Side-chain swaps in a minibinder against phosphoenolpyruvate synthase

Target, an Actinomycetes phosphoenolpyruvate synthase (possibly one domain of it): MSDNAFVVRDVQQPGFVTTEAAYREFVRAARLRPLIATQLRRLREGADLVAVGAAIRTAYFDAQMPAEIAAALEEASAGLGEPDAELVVGSVVPGDQLDEFLTGPHQIFVGVSGQRALQAAVKRCWGSLFNDRAIIYREVRDIDHLTVDLAVRIEPMATTTTDRAAEADLQDASVG

Starting binder, 64 residues: RREEKRARLFALLALNQRLNDELDEVAKRGWNGAPKEEVKREFERVAALIADTVRQIEETLRAN

Predicted starting complex, target first:
Amino acid sequence: MSDNAFVVRDVQQPGFVTTEAAYREFVRAARLRPLIATQLRRLREGADLVAVGAAIRTAYFDAQMPAEIAAALEEASAGLGEPDAELVVGSVVPGDQLDEFLTGPHQIFVGVSGQRALQAAVKRCWGSLFNDRAIIYREVRDIDHLTVDLAVRIEPMATTTTDRAAEADLQDASVG
Amino acid sequence: RREEKRARLFALLALNQRLNDELDEVAKRGWNGAPKEEVKREFERVAALIADTVRQIEETLRAN
């Protein structure tokens, strides 16, 4: 059961999801709001969309994960398996909100192992809110770019350890 | 089988990346003045392909 403002554990399946508060705190701590505002102003003055989007996404990836969020990720992921266990990290897209605004990024990273890689994958998911199409959609619809957020799901890589556990059991029982 | 599963995942992930890039290109064509109904049609087509690709990734991750 999750008691952290930054992650929510799923009680039905192994894994957890980052919260809105985690995204907002990352944006605040990394001082991304003024950077985003500057880049969007450049876009409206005629700057190249691809360059503007790349600058924003680079800022997301280069930013340091706040210690409190990093700790929450480490604690939640430790409950999923061994420290070097592989994880799947992906953007959460609500199934009932598939309009143009909410058909955003579908970033999925597999084989994610270790806290450094986990944090990098989460930041890349968050940064995908500023993929070219998302920027265009919000500009066309006059949606405030600073009101959006994105949840990120983290789960153990679904190897049915049935192969390993069952084969180990069978080998121990049959050969043993 | 682990090698086969990994090969399938990498192929699906590469397809997913290409489809996401294609969706960005469709959106950029609209930004640059392409007809609205054409852009909407193409956007919906590519978005559906992405959704199906993600579903296949999830199925592959959970397969024996």

The binder lays two helices across the site. At one end, its Asn20, Asp24, Lys28 and Trp31 meet a helical patch around target Asp132, Arg133 and Ile136. At the other, its Leu13, Ile57 and Leu61 cover nonpolar strand residues, target Val88, Ile108 and Val110. Between these lies the target loop bearing Phe101 and His106.

All structures and binding effects here are computed, not measured. Each variant is made from, and compared with, the working design, meaning the best one so far.

Variant 1 swaps binder Asp24 to Lys. In helix 1, the aspartate forms a salt bridge with target Arg133 and hydrogen-bonds to its backbone. The variant is predicted to bind far more weakly and is dropped. No reliable placement on the target emerges, plausibly because a positive charge now faces the arginine.

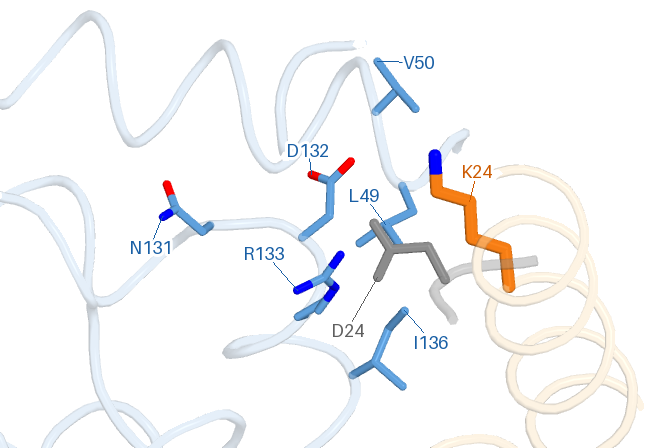
Asp24 to Lys near target Asp132 and Arg133, with the old side chain gray, the new one orange and target residues blue. The close-ups each come from a single predicted structure, whose polar contacts are dashed; the description keeps to bonds found in a majority of the models.

Variant 2 swaps Lys28 to Arg in helix 1. The lysine rests on target Leu49 and Val50 and pairs with Asp132. Predicted binding is far tighter, and this becomes the working design. Arginine keeps those contacts and also packs against Asp132, which no longer sits close to binder Asp24. Its broad charged group probably suits this acid better and eases repulsion between the aspartates.

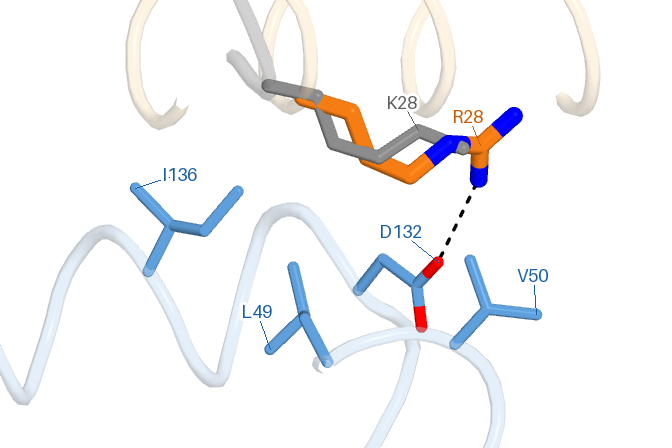
Lys28 to Arg, with target Leu49, Val50 and Asp132.

Variant 3 swaps Ile50 to Trp and Ala51 to Trp in helix 2. The old residues touch target His106 and Phe101, respectively. The pair is predicted to bind more tightly, and both swaps are kept. Trp50 stays on His106, Trp51 reaches target Val93, Gly95 and Asp96, and helix 1 gains contacts with target Val110 and Met157. The larger rings may bury more surface, though this comparison cannot divide the credit.

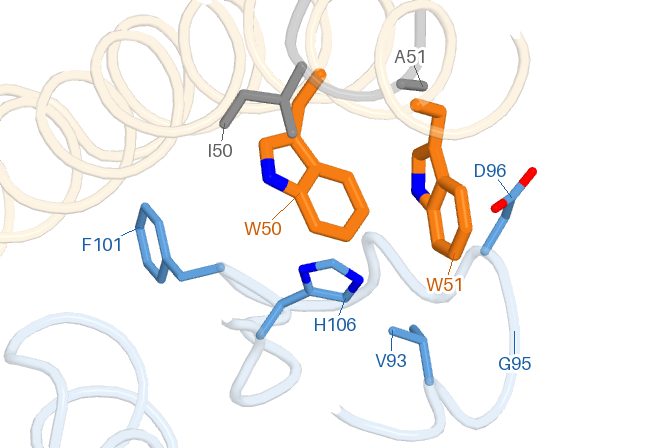
Ile50 to Trp and Ala51 to Trp, with target Val93, Asp96 and His106.

Variant 4 swaps Asn20 to Pro and Ala47 to Met. Asn20 hydrogen-bonds to target Arg133 and the His106 backbone, while Ala47, in helix 2, grazes target Leu98. Binding is predicted to be much weaker, so neither is kept. The binder shifts, with Met47 on target Phe101 and Gly104, and Pro20 retains only a backbone bond to Arg133. Binder Arg6 also loses target Glu86. Proline removes a polar side chain and may bend helix 1, making it the likelier cause.

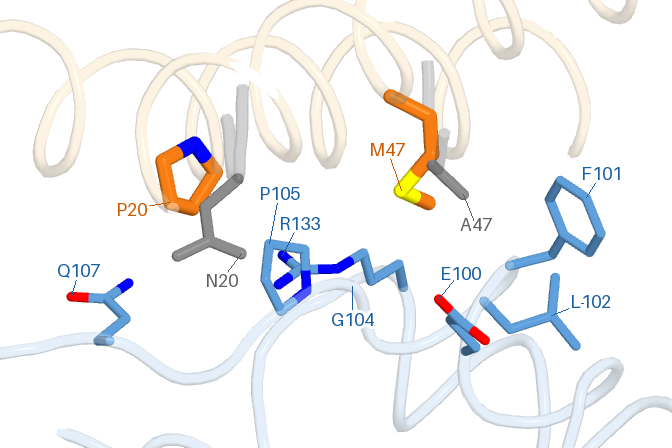
Asn20 to Pro and Ala47 to Met, with target Phe101, Gly104 and Arg133.

Variant 5 swaps Asn20 to Asp and Arg28 to Met. Asn20 bridges target His106 and Arg133, and Arg28 pairs with target Asp132. This combination is predicted to bind more weakly and is set aside. Asp20 trades its hydrogen bonds for a salt bridge to Arg133. Met28 still packs in place but cannot offset the charge of Asp132, which again lies near binder Asp24. Either change could be responsible.

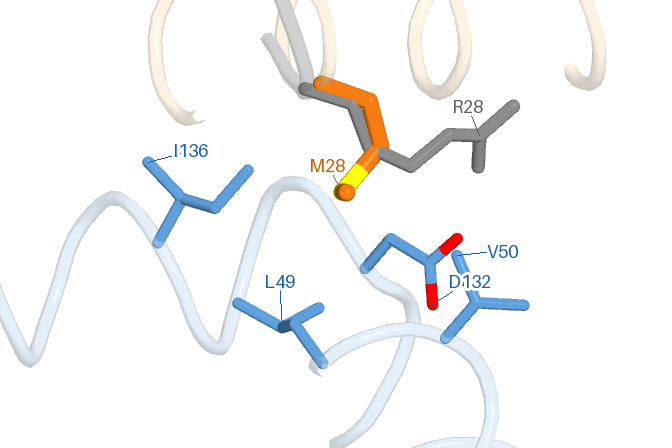
Arg28 to Met, with target Leu49, Asp132 and Ile136.

Variant 6 swaps Arg6 to Lys in helix 1 and Phe43 to Trp in helix 2. Arg6 contacts target Glu86 and Met157, and Phe43 lies against target Phe101, Leu102 and Arg133. The prediction is weaker binding, and the working design stands. Lys6 preserves both contacts, whereas Trp43 loses Phe101 and the binder moves. The bulkier ring may fit poorly, but its effect is not isolated.

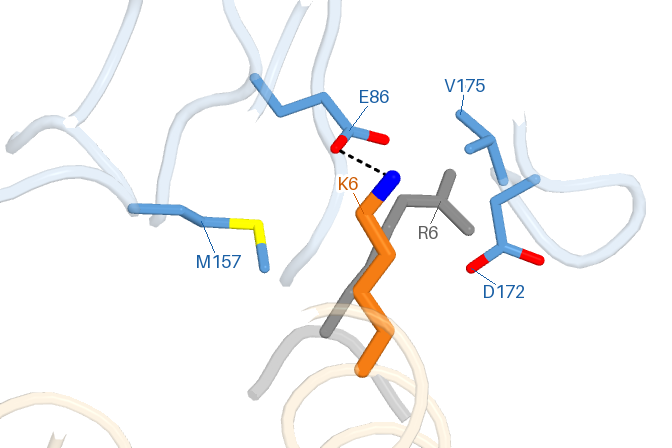
Arg6 to Lys, with target Glu86 and Met157.

Variant 7 swaps Ala27 to Leu and Trp50 to Ile. Ala27, in helix 1, sits against target Arg133, and Trp50 against target His106. The result is predicted to bind far more weakly and is discarded. It has no dependable bound structure, so crowding of Arg133 by the leucine is only a guess.

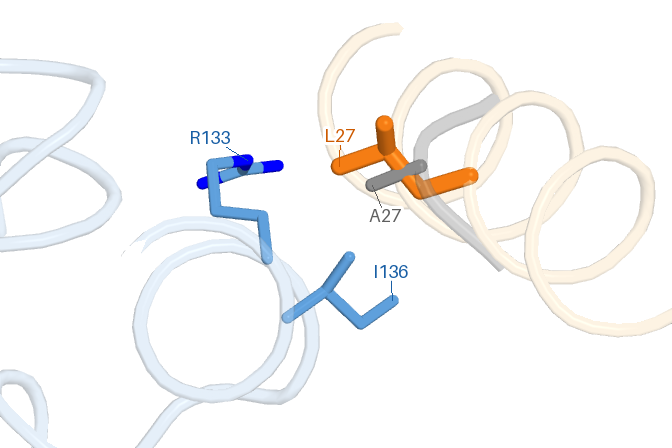
Ala27 to Leu, with target Arg133 and Ile136.

Variant 8 swaps only Trp50 to Ile, replacing the ring on target His106. It is predicted to bind more weakly, so Trp50 stays. Isoleucine still touches His106, but binder Trp51 loses target Val93 and binder Arg28 loses target Val50. Trp50 may help seat this design, and the larger loss in variant 7 suggests that Leu27 does harm of its own.

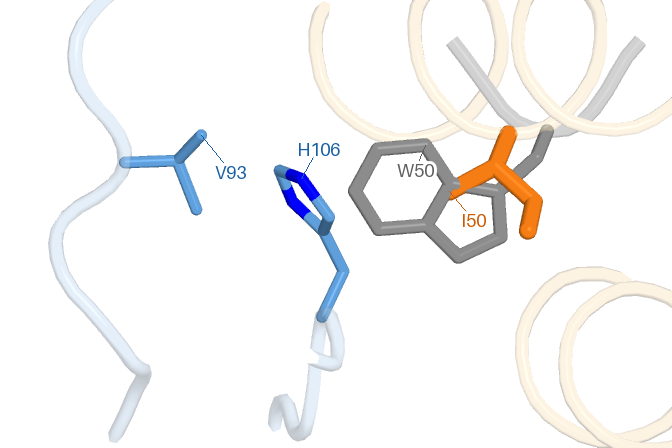
Trp50 to Ile, with target Val93 and His106.

Variant 9 swaps Arg2 to Asn and Asn64 to Met, at the binder's ends. Arg2 brushes target Asp163, and Asn64 has no lasting contact. Predicted binding is about the same, and neither is adopted. Asn2 hydrogen-bonds to target Thr160, and Met64 meets target Met157 and Ala158. Such peripheral loop contacts may be too mobile to add much.

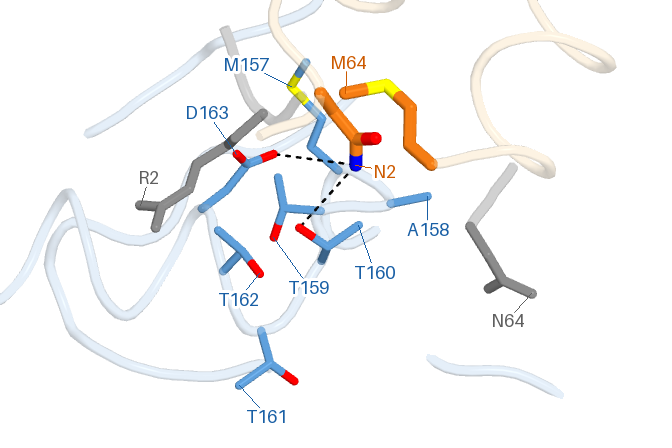
Arg2 to Asn and Asn64 to Met, with target Met157, Ala158 and Thr160.

Variant 10 swaps Arg1 to Ser and Leu13 to Ala. Arg1 has no steady partner, while Leu13, in helix 1, covers target Ile108 and Val110. This variant is predicted to bind more tightly and becomes the working design. Ser1 remains free and Ala13 touches only Val110. The binder resettles, bringing its Phe10 onto target Met157 and its Trp51 onto target Thr103. The smaller residue at 13 may allow a better fit, although neither swap is tested alone.

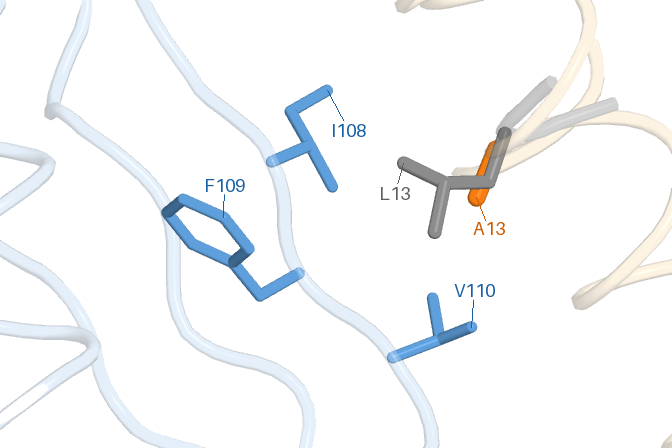
Leu13 to Ala, with target Ile108 and Val110.

Variant 11 swaps Phe43 to Ala and Trp50 to Ile. Phe43 lies on target Phe101 and Arg133, while Trp50 now only skims target His106 and Arg133. Predicted binding hardly changes, and the working design stays. Ala43 makes little contact, but Ile50 meets His106 and binder Ala47 meets Phe101, perhaps compensating.

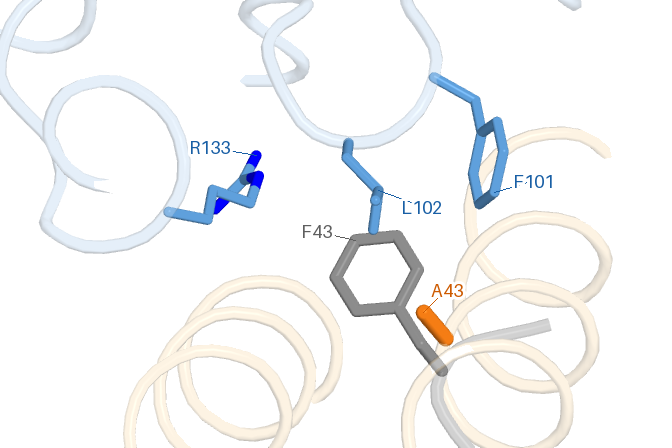
Phe43 to Ala, with target Phe101, Leu102 and Arg133.

Variant 12 swaps Arg62 to Tyr, late in helix 2. The arginine bonds to target Gln13 and pairs with Glu155, but lies near the positive Arg153. The variant is predicted to bind about equally well and is not kept. Tyrosine hydrogen-bonds to Gln13 and Glu155, so relief from repulsion may balance the lost salt bridge.

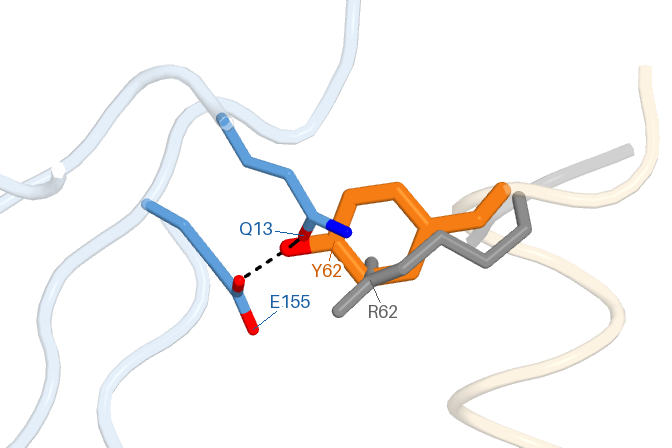
Arg62 to Tyr, with target Gln13 and Glu155.

Variant 13 swaps Asn16 to His and Trp50 to Ile. Asn16, in helix 1, grazes target Ile108, and Trp50 lightly touches target His106 and Arg133. Predicted binding holds level, so neither carries forward. His16 bonds to the backbone of target Pro105 and packs against Gln107 and Ile108, while Ile50 brushes Pro105. The contacts do not explain why there is no gain.

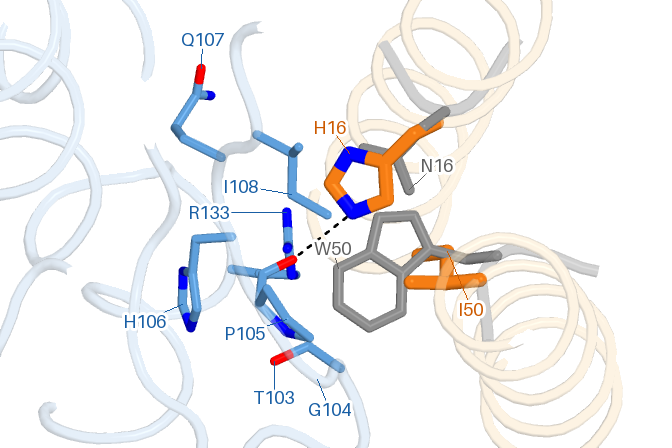
Asn16 to His and Trp50 to Ile, with target Pro105, Gln107 and Ile108.

Variant 14 swaps Trp50 to Ile and Val54 to Met in helix 2. Trp50 is loosely engaged near target His106, and Val54 rests on target Ile108. The prediction is essentially unchanged binding, and the swaps are left out. In a shifted arrangement, both new residues reach target Phe101 and His106. Met54 adds Val93 but leaves Ile108, apparently an even trade.

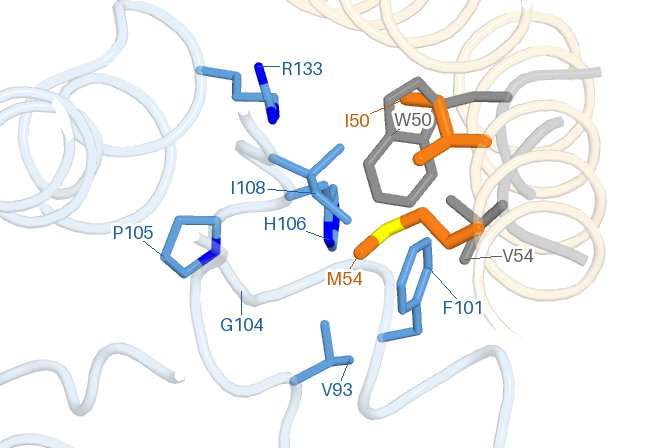
Trp50 to Ile and Val54 to Met, with target Val93, Phe101 and His106.

Variant 15 swaps Asp24 to Glu and Ile57 to Phe. Asp24 holds target Arg133, and Ile57, in helix 2, touches target Ile108. With similar predicted binding, the working design remains. Glu24 keeps the salt bridge but sits near the negative target Asp132, and Phe57 extends to target Val88 and Val110. Alongside variant 1, this suggests that charge matters more than length at 24.

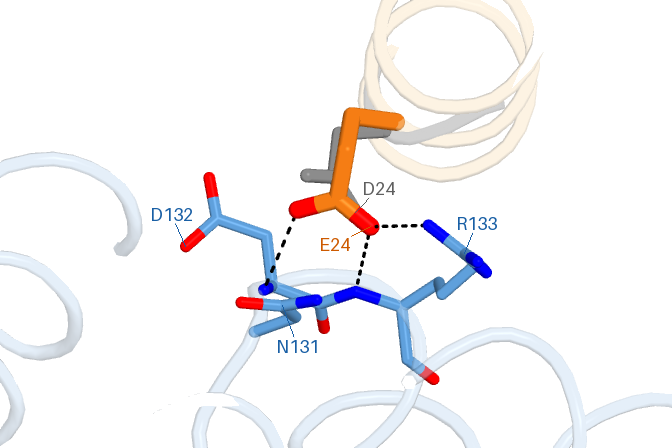
Asp24 to Glu, with target Asn131, Asp132 and Arg133.

Variant 16 swaps Phe10 to Met in helix 1 and Leu61 to Val in helix 2. Phe10 covers target Val110, Gly111 and Met157, and Leu61 covers target Val88, Glu155 and Met157. The pair is predicted to bind about as tightly and is not retained. Met10 keeps only Val110 and Val61 only Glu155, so the contacts leave this tolerance unexplained.

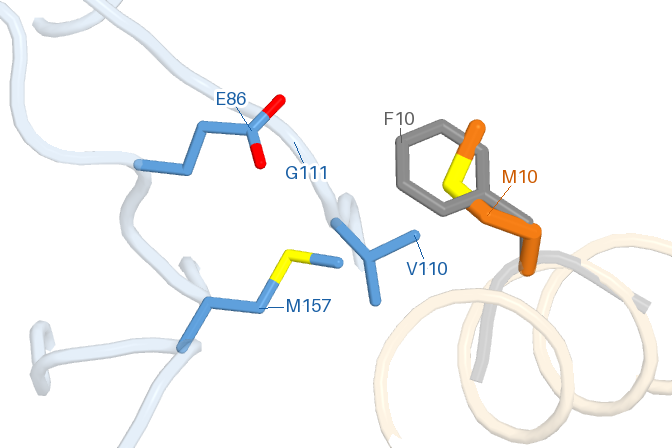
Phe10 to Met, with target Val110, Gly111 and Met157.

Variant 17 swaps Phe43 to Ala alone, removing the ring from target Phe101 and Arg133. No clear change in binding is predicted, and Phe43 stays. Ala43 makes no stable contact, but binder Ala47 and Trp50 take up Phe101, which may make the ring dispensable.

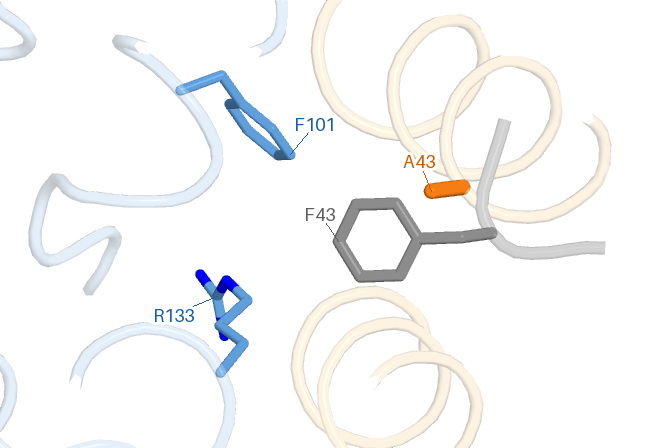
Phe43 to Ala, with target Phe101 and Arg133.

The best design is variant 10, predicted to bind far more tightly than the start, with a confidently modelled interface. It carries Arg1 to Ser, Leu13 to Ala, Lys28 to Arg, Ile50 to Trp and Ala51 to Trp.

Final binder: SREEKRARLFALAALNQRLNDELDEVARRGWNGAPKEEVKREFERVAALWWDTVRQIEETLRAN

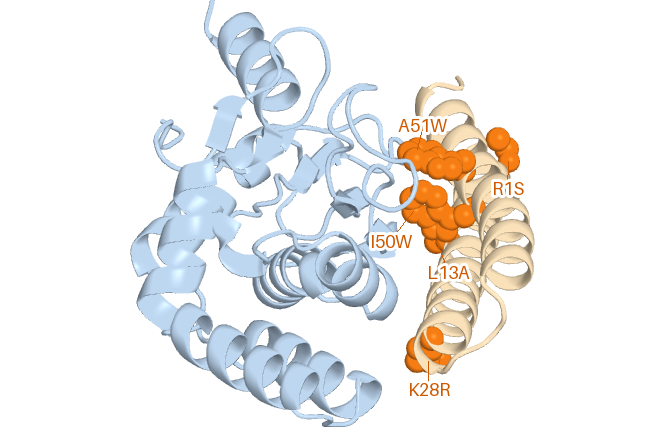
The final complex, with the target pale blue, the binder pale orange and side chains that differ from the start as orange spheres.

The predictions favor, above all, matched charges at target Asp132 and Arg133: arginine at binder position 28 and an acid at 24, probably supported by a hydrogen-bonding Asn20 and a small Ala27. Over the target's strands, the favored design offers nonpolar residues at 10, 54, 57 and 61, with some freedom in size, and alanine at 13, tested only alongside Ser1. Tryptophans at 50 and 51 are favored as a pair, though Trp50 seems to matter less once the binder resettles. Phe43 and Arg62 appear replaceable, and extra contacts at the chain ends bring no predicted gain. The predictions argue against lysine at 24 and, less directly, against proline at 20, bulk at 27 and losing the charge at 28.